The target was a GNAT superfamily N-acetyltransferase from Actinoplanes, or possibly one domain of it: MEDLIQGGYVLTADPQRVDFTRVHRWLAEESYWAVGRSHDLVARSIDGSLPYSIFAGAEQVGFARAVTDGATFAWICDVFIDGTHRGRGLGKWLIDSILADLSERGVQRFLLATRDAQEVYRRSGFAELEGAHRFMEIDRRPTGNPILGRA

The starting design was an 80-residue minibinder: NPDSVDQPNTPEMRAYLREVLPLVREDVVAAEAAGDEKWAGEAVFLRVRVESHLRNPRYIVTARLRARVARHLEERRRRQ

Here is the predicted structure of the unmutated complex.
Amino acid sequence: MEDLIQGGYVLTADPQRVDFTRVHRWLAEESYWAVGRSHDLVARSIDGSLPYSIFAGAEQVGFARAVTDGATFAWICDVFIDGTHRGRGLGKWLIDSILADLSERGVQRFLLATRDAQEVYRRSGFAELEGAHRFMEIDRRPTGNPILGRA
Amino acid sequence: NPDSVDQPNTPEMRAYLREVLPLVREDVVAAEAAGDEKWAGEAVFLRVRVESHLRNPRYIVTARLRARVARHLEERRRRQ
Repeated sequence: MEDLIQGGYVLTADPQRVDFTRVHRWLAEESYWAVGRSHDLVARSIDGSLPYSIFAGAEQVGFARAVTDGATFAWICDVFIDGTHRGRGLGKWLIDSILADLSERGVQRFLLATRDAQEVYRRSGFAELEGAHRFMEIDRRPTGNPILGRA
Repeated sequence: NPDSVDQPNTPEMRAYLREVLPLVREDVVAAEAAGDEKWAGEAVFLRVRVESHLRNPRYIVTARLRARVARHLEERRRRQ
């Protein structure tokens, strides 16, 4: 995917553009779902997925990643917009851009989980699962019951 | 500018990355021992990226990855 430009922001899928220190702080210290993730875990999660970043000049202001085979399915997670840049449609732009990029590759099924942003994702076309009981899990995460990398 | 061009993941490039990897691993240990969170995070991320390019010869060695490696090696020289 080529870089996208909108309203003075740049969106890129280049993993080497990721500001690791900033993204790690967002996830490990400022998110509700990834508190305490180590450098190693965050680095390996980015390496094993497709990261998407939003920049204002040289400063990274947004992040998300898609866990996908690039063909059949994508799990969108670790969605974070810097607090000083919220309320400007960056979250929707990030999600819509990921959906467009992966749809162009032929991916037709997208999943995410969110504690409280359902309306945000509904505007991008997500709906609550019908028949959620068909999903089963083994959850071996430590106490603190963190939700899987959340949008 | 040749430094701004992405390059294939050739056997020569992998040989270079194999020489780089132990130095980055030393710096992960040193940064963690020093309690320098920024340095540790940057070193860990570079280690992970170098390791993945060694595992997957189809990965392109981007100009940005090479620049990050070069910057790491320069910072290492300054610490010595």

The site was a mostly helical patch of the target, where nonpolar Phe20, Ala43 and Ile46 lay among charged residues, including Asp14, Asp40 and Asp47. The binder's helix 2 laid Val44, Phe45 and Val48 against this surface, while its Arg47, Arg49 and Ser52 made polar contacts with target aspartates. From helix 3, Arg64 and Leu65 reached the target's Asp14 to Arg17 stretch.

All structures and effects on binding described here came from computational prediction, and none was measured at the bench. Each trial mutated the best design so far, called the incumbent, and was judged against it. Mutations always refer to the binder.

Trial 1 made A40Y in helix 2, where the alanine only grazed target His39. The predicted stability of the complex was essentially unchanged, and the starting design remained the incumbent. The tyrosine did rest against His39, but an added contact need not bring a net benefit.

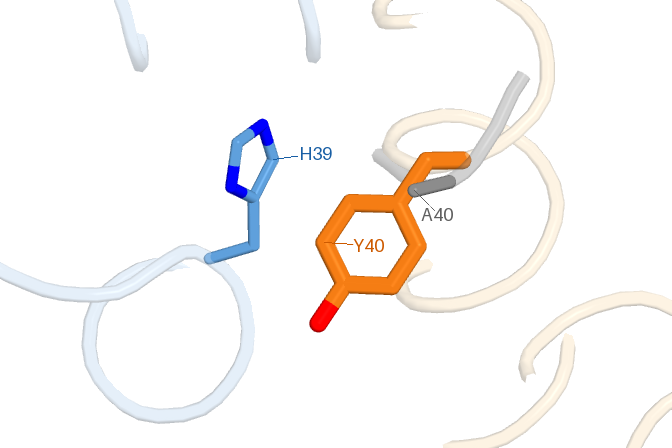
A40Y beside target His39, with the old side chain in gray, the new one in orange and the target in blue. In every panel, a dashed line is a polar contact in that particular model; a bond that most other predictions lack is treated as absent in the text.

Trial 2 introduced Y59R at a loop position that had no consistent contact with the target. The complex was modelled as about equally stable, so the mutation was dropped. Arg59 formed a salt bridge with target Asp47 and a hydrogen bond to its backbone, gains perhaps offset by the cost of immobilizing a long, well-hydrated side chain.

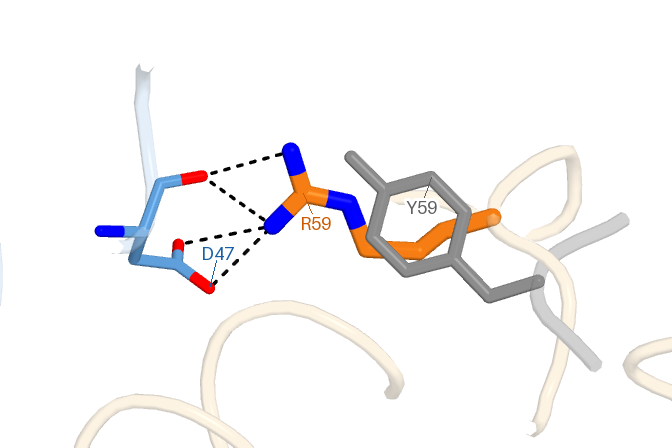
Y59R with target Asp47.

Trial 3 combined V44N and V48N in helix 2. Val44 had leaned on target His39 and Asp40, and Val48 on target Ala43, Arg44 and Asp47. The pair was predicted to destabilize the complex severely, and the binder could no longer be placed reliably. Burying asparagine amides without good hydrogen-bond partners was a likely problem, though neither mutation was tested alone.

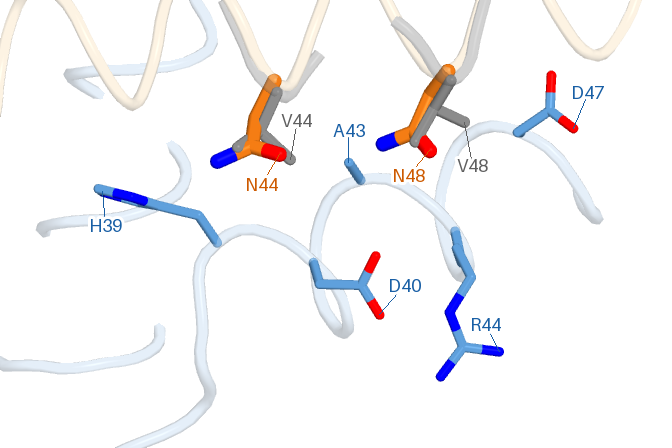
V44N and V48N laid onto the incumbent's pose, with target His39, Asp40, Ala43, Arg44 and Asp47.

In trial 4, S52K replaced the helix 2 serine that hydrogen-bonded to target Asp47. The prediction was a strongly destabilized complex, even though the lysine lay against Asp47 and formed a salt bridge with it. A short hydroxyl may have fitted better than a long cation, especially as binder Arg49 already paired with that aspartate.

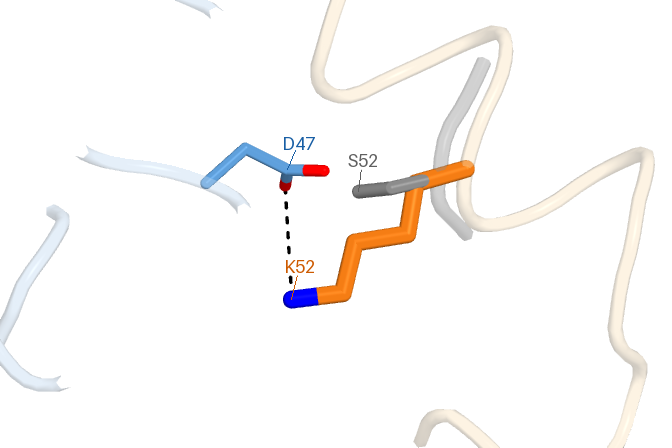
S52K with target Asp47.

Trial 5 reversed a charge in helix 2 with K38E, at a lysine that just brushed target Thr21. This was predicted neither to stabilize nor to destabilize the complex appreciably, and the lysine stayed. The glutamate made fuller contact with Thr21, but the sign of the charge seemed unimportant beside this neutral residue.

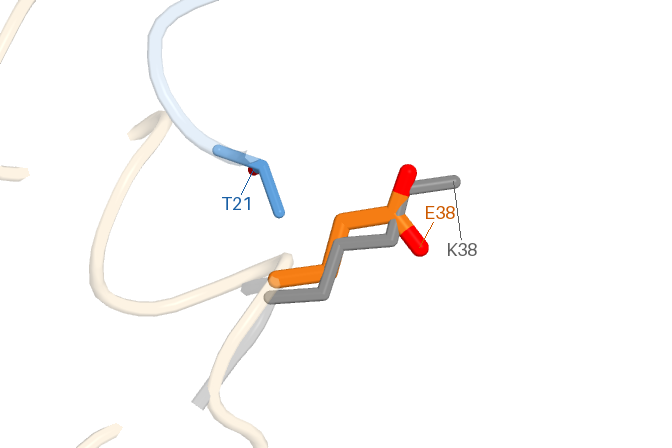
K38E next to target Thr21.

Trial 6 tested L65R in helix 3, where the leucine sat against target Gln16. The mutation was predicted to destabilize the complex. Arg65 hardly reached Gln16, although binder Arg64 gained packing with target Asp14. The leucine's compact nonpolar surface probably covered the glutamine better than a flexible, charged chain could.

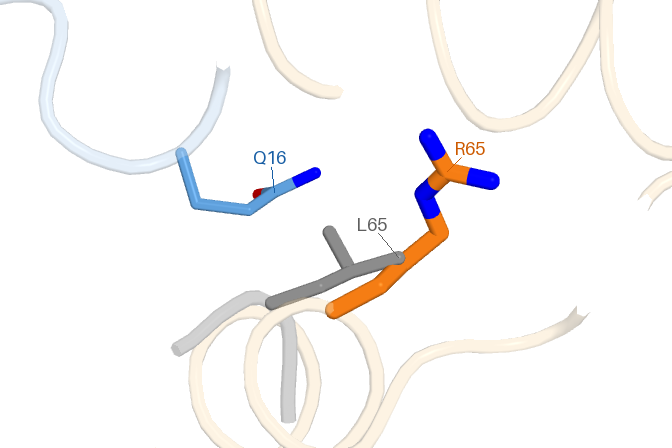
L65R next to target Gln16.

Trial 7 made R49F in helix 2, at the arginine that formed a salt bridge with target Asp47. It was predicted to stabilize the complex, and the variant became the incumbent. Phe49 settled against target Pro15 and Asp47, and binder Arg68 gained a hydrogen bond to target Gln16. Aromatic rings pair well with proline, and such packing plausibly outweighed a salt bridge that had to compete with water.

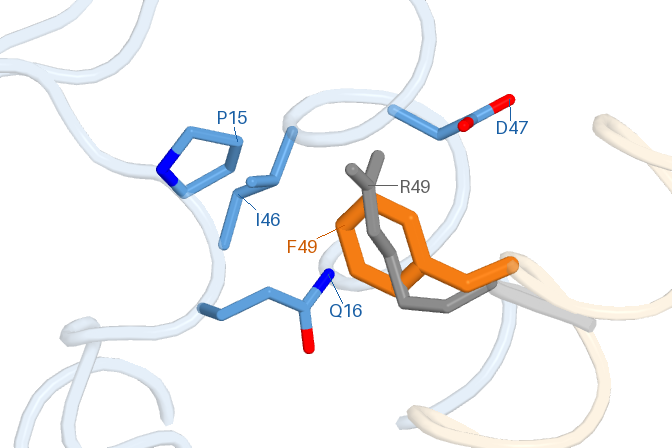
R49F among target Pro15, Gln16, Ile46 and Asp47.

Trial 8 repeated A40Y with Phe49 in place, the alanine still only skimming target His39. Computed stability stayed about level, and the mutation was not kept. Tyr40 again met His39, while binder Glu37 came near target Glu29, a meeting of like charges that may have cancelled any benefit.

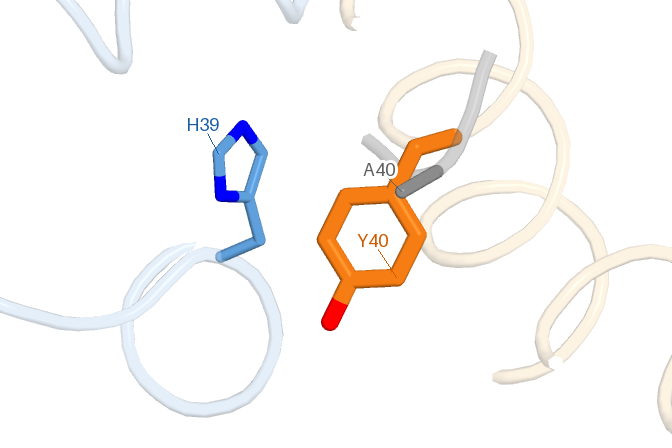
A40Y in the Phe49 design, with target His39.

Trial 9 made K38R, preserving the charge of the lysine that lightly touched target Thr21. The modelled complex was about as stable as before, so the incumbent stood. Arginine, like glutamate earlier, made closer contact with Thr21, and the two results suggested a tolerant position at the interface's edge.

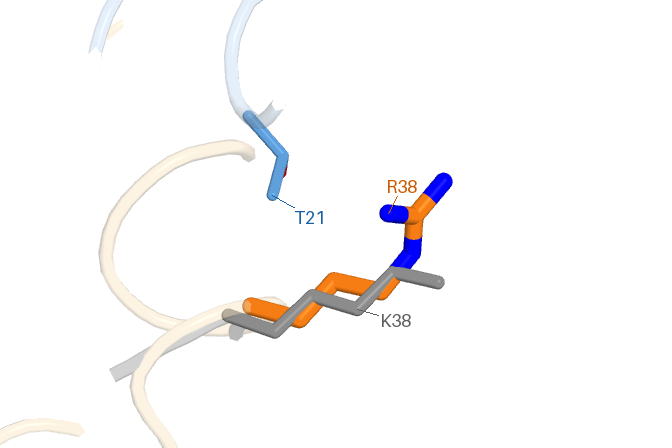
K38R next to target Thr21.

Trial 10 paired E42S with F49L in helix 2. Glu42 had made marginal contact with target Phe20 and Thr21, and Phe49 had covered target Pro15 and Asp47. Together they were predicted to destabilize the complex greatly. Ser42 held no lasting contact, and Leu49 merely grazed target Gln16 and Asp47. Binder Thr62 gained contact with Gln16, but binder Arg68 lost its hydrogen bond there, and binder Phe45 parted from target Val18. Losing the ring was a plausible cause, though E42S may have contributed.

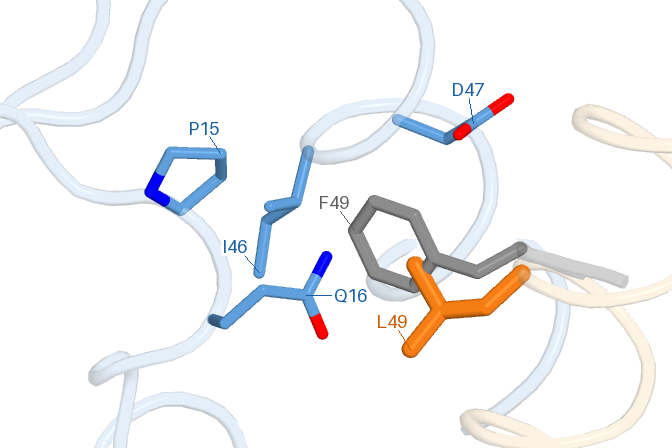
F49L among target Pro15, Gln16, Ile46 and Asp47.

Trial 11 made F45L in helix 2, where the ring spanned target Val18, Phe20, Ala43 and Ile46. The calculation indicated a destabilized complex. Leucine kept only Phe20 and Ala43, and among several shifts elsewhere, binder Arg68 lost a hydrogen bond to the backbone of target Gln16. Leucine was apparently too small to fill this nonpolar patch.

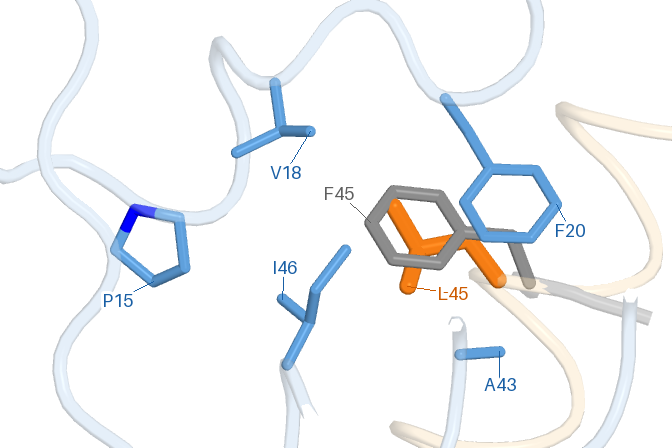
F45L with target Pro15, Val18, Phe20, Ala43 and Ile46.

Trial 12 changed the same ring with F45D and added R55T, at a helix 2 arginine that scarcely reached target Asp47. A large destabilization was predicted, with no trustworthy binding geometry. A carboxylate facing nonpolar residues would be costly to strip of water, although this trial could not separate the two mutations.

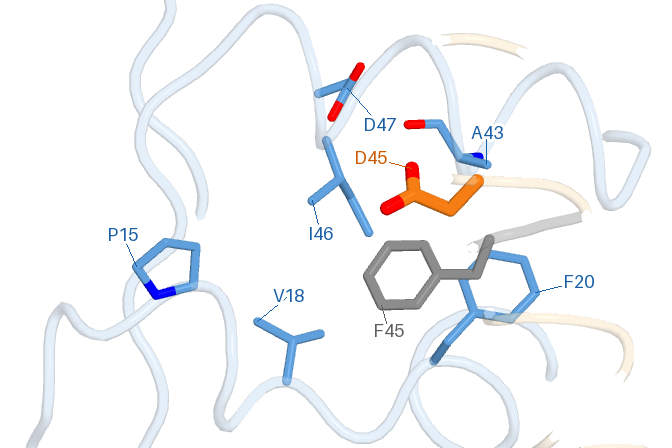
F45D with target Pro15, Val18, Phe20, Ala43, Ile46 and Asp47.

Trial 13 introduced G41F at a helix 2 glycine in faint contact with target Phe20 and His39. This was predicted to destabilize the complex sharply, and the binder's placement became uncertain. Glycine lets helices approach closely, so there was probably no room for a ring.

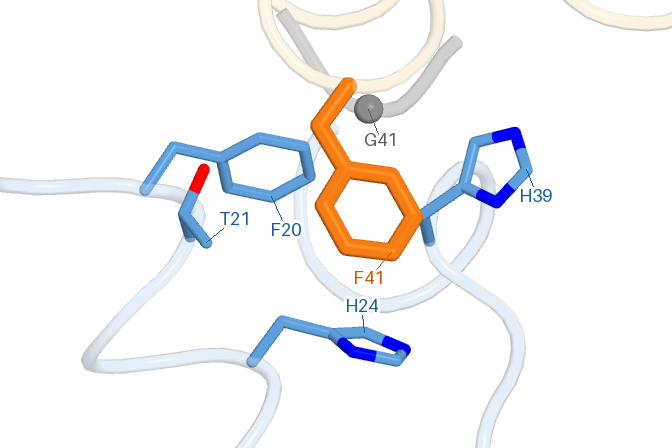
G41F with target Phe20, Thr21, His24 and His39.

Trial 14 made F45E alone, replacing the ring that lay across target Val18, Phe20, Ala43 and Ile46. The complex was heavily destabilized in the prediction, and no dependable pose emerged. Set beside the milder loss with leucine, this suggested that the position needed nonpolar character first and sufficient size second.

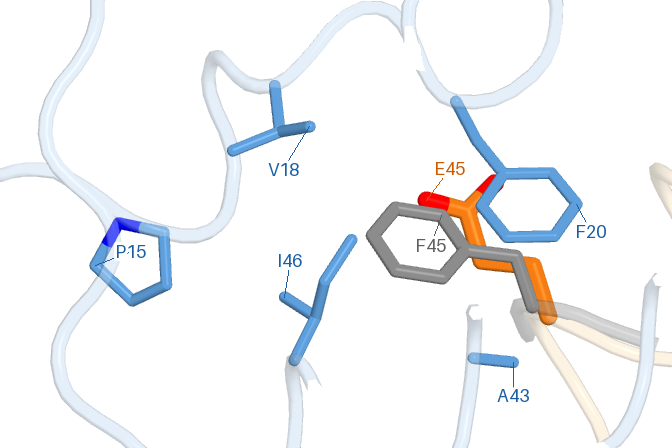
F45E with target Pro15, Val18, Phe20, Ala43 and Ile46.

Trial 15 combined V24L and A40Y. Val24, in helix 1, had no persistent target contact, and Ala40 only brushed target His39. The pair was predicted to stabilize the complex, and both mutations passed into the new incumbent. Tyr40 rested on His39, while Leu24 still had no regular contact with the target. Binder Glu37 gained a salt bridge to target Arg25, though it also neared target Glu29, and binder Phe49 reached target Ile46. Meanwhile binder Phe45 lost target Val18 and Ala43, and binder Arg68 lost a hydrogen bond to target Gln16.

Because A40Y alone had been neutral on the same incumbent, Leu24 appeared to matter, either by itself or together with the tyrosine. It may have adjusted the packing between the binder's helices, but the target contacts could not establish that.

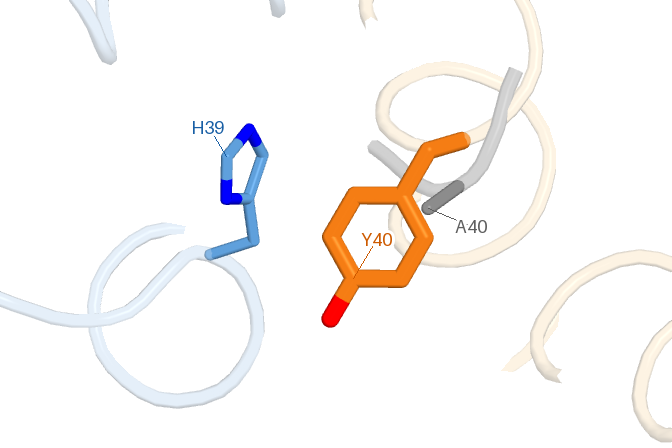
A40Y in the V24L and A40Y variant, with target His39.

Trial 16 joined R47Y in helix 2 with L65N in helix 3. Binder Arg47 had formed a salt bridge with target Asp40, and Leu65 had lain against target Gln16. These mutations were predicted to destabilize the complex drastically, leaving no reliable pose to inspect. Removing a charge pair and a packing contact together probably loosened both helices' hold, with each mutation's share unknown.

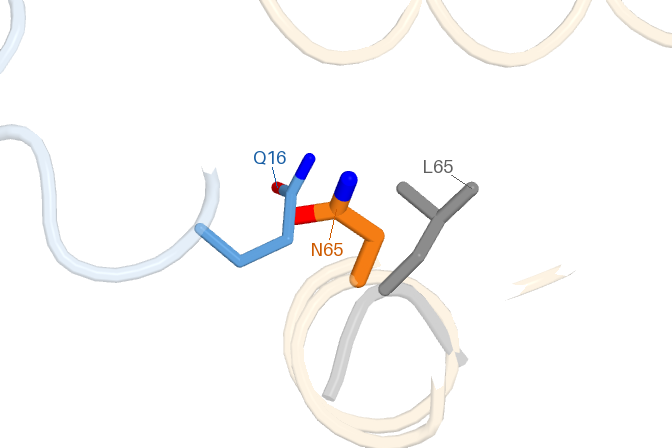
L65N laid onto the incumbent's pose, with target Gln16.

Trial 17 made Y40Q and V48L in helix 2. Tyr40 had contacted target His39, and Val48 had nestled against target Ala43, Arg44 and Asp47. The modelled complex was greatly destabilized. Gln40 hardly met His39, Leu48 lost Asp47, and the links from binder Glu37 to target Arg25 and from binder Phe49 to target Ile46 disappeared. The longer leucine may have nudged the helix out of place, though the missing tyrosine could also have mattered.

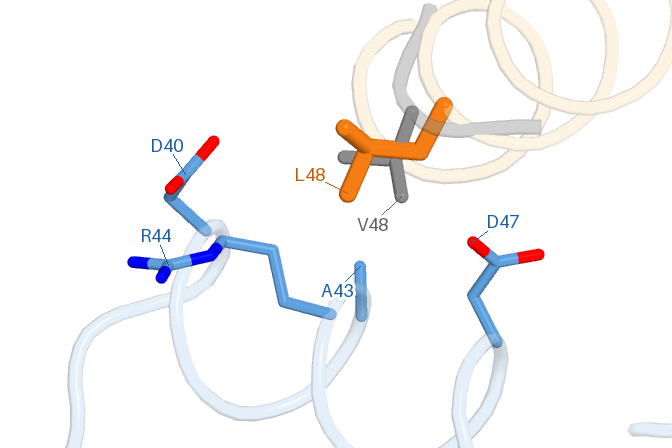
V48L with target Asp40, Ala43, Arg44 and Asp47.

The best design of the series came from trial 15, carried V24L, A40Y and R49F, and was predicted to form a far more stable complex than the starting design: NPDSVDQPNTPEMRAYLREVLPLLREDVVAAEAAGDEKWYGEAVFLRVFVESHLRNPRYIVTARLRARVARHLEERRRRQ

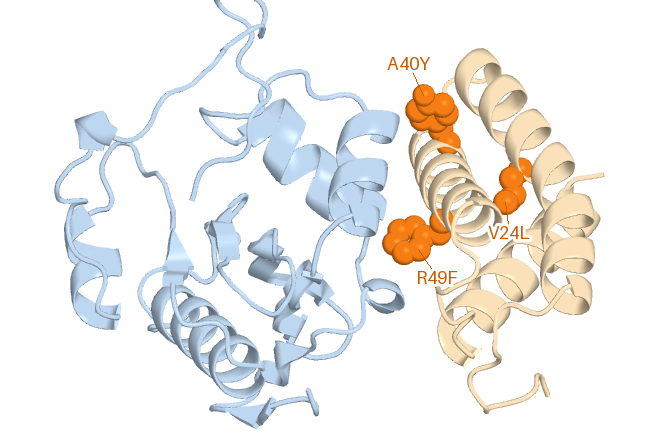
The final complex, with the target in pale blue, the binder in pale orange and the V24L, A40Y and R49F side chains as orange spheres.

For this target, the predictions favored a closely fitted nonpolar face on binder helix 2. Phenylalanine suited both position 45, against target Phe20 and Ile46, and position 49, against target Pro15, Ile46 and Asp47. Around these rings, small residues fared best: glycine at 41 and, judging only from paired mutations, valine at 44 and 48. Leu24 and Tyr40 were favored as a pair.

Polar contacts surrounded that face. A short hydrogen-bond donor, binder Ser52, was preferred to lysine at target Asp47. The best model also paired binder Arg47, Arg64 and Glu37 with target Asp40, Asp14 and Arg25, respectively, though none of these salt bridges was tested in isolation. On helix 3, leucine at 65 suited target Gln16, while Arg68 hydrogen-bonded to the nearby target backbone.

Binder positions 38 and 59 tolerated the substitutions tried. The predictions argued against an acidic or smaller side chain at 45, bulk at 41, and polar replacements for both valines. They also gave no support to adding positive charge simply because the site held aspartates, since neither new salt bridge to target Asp47 improved the computed stability.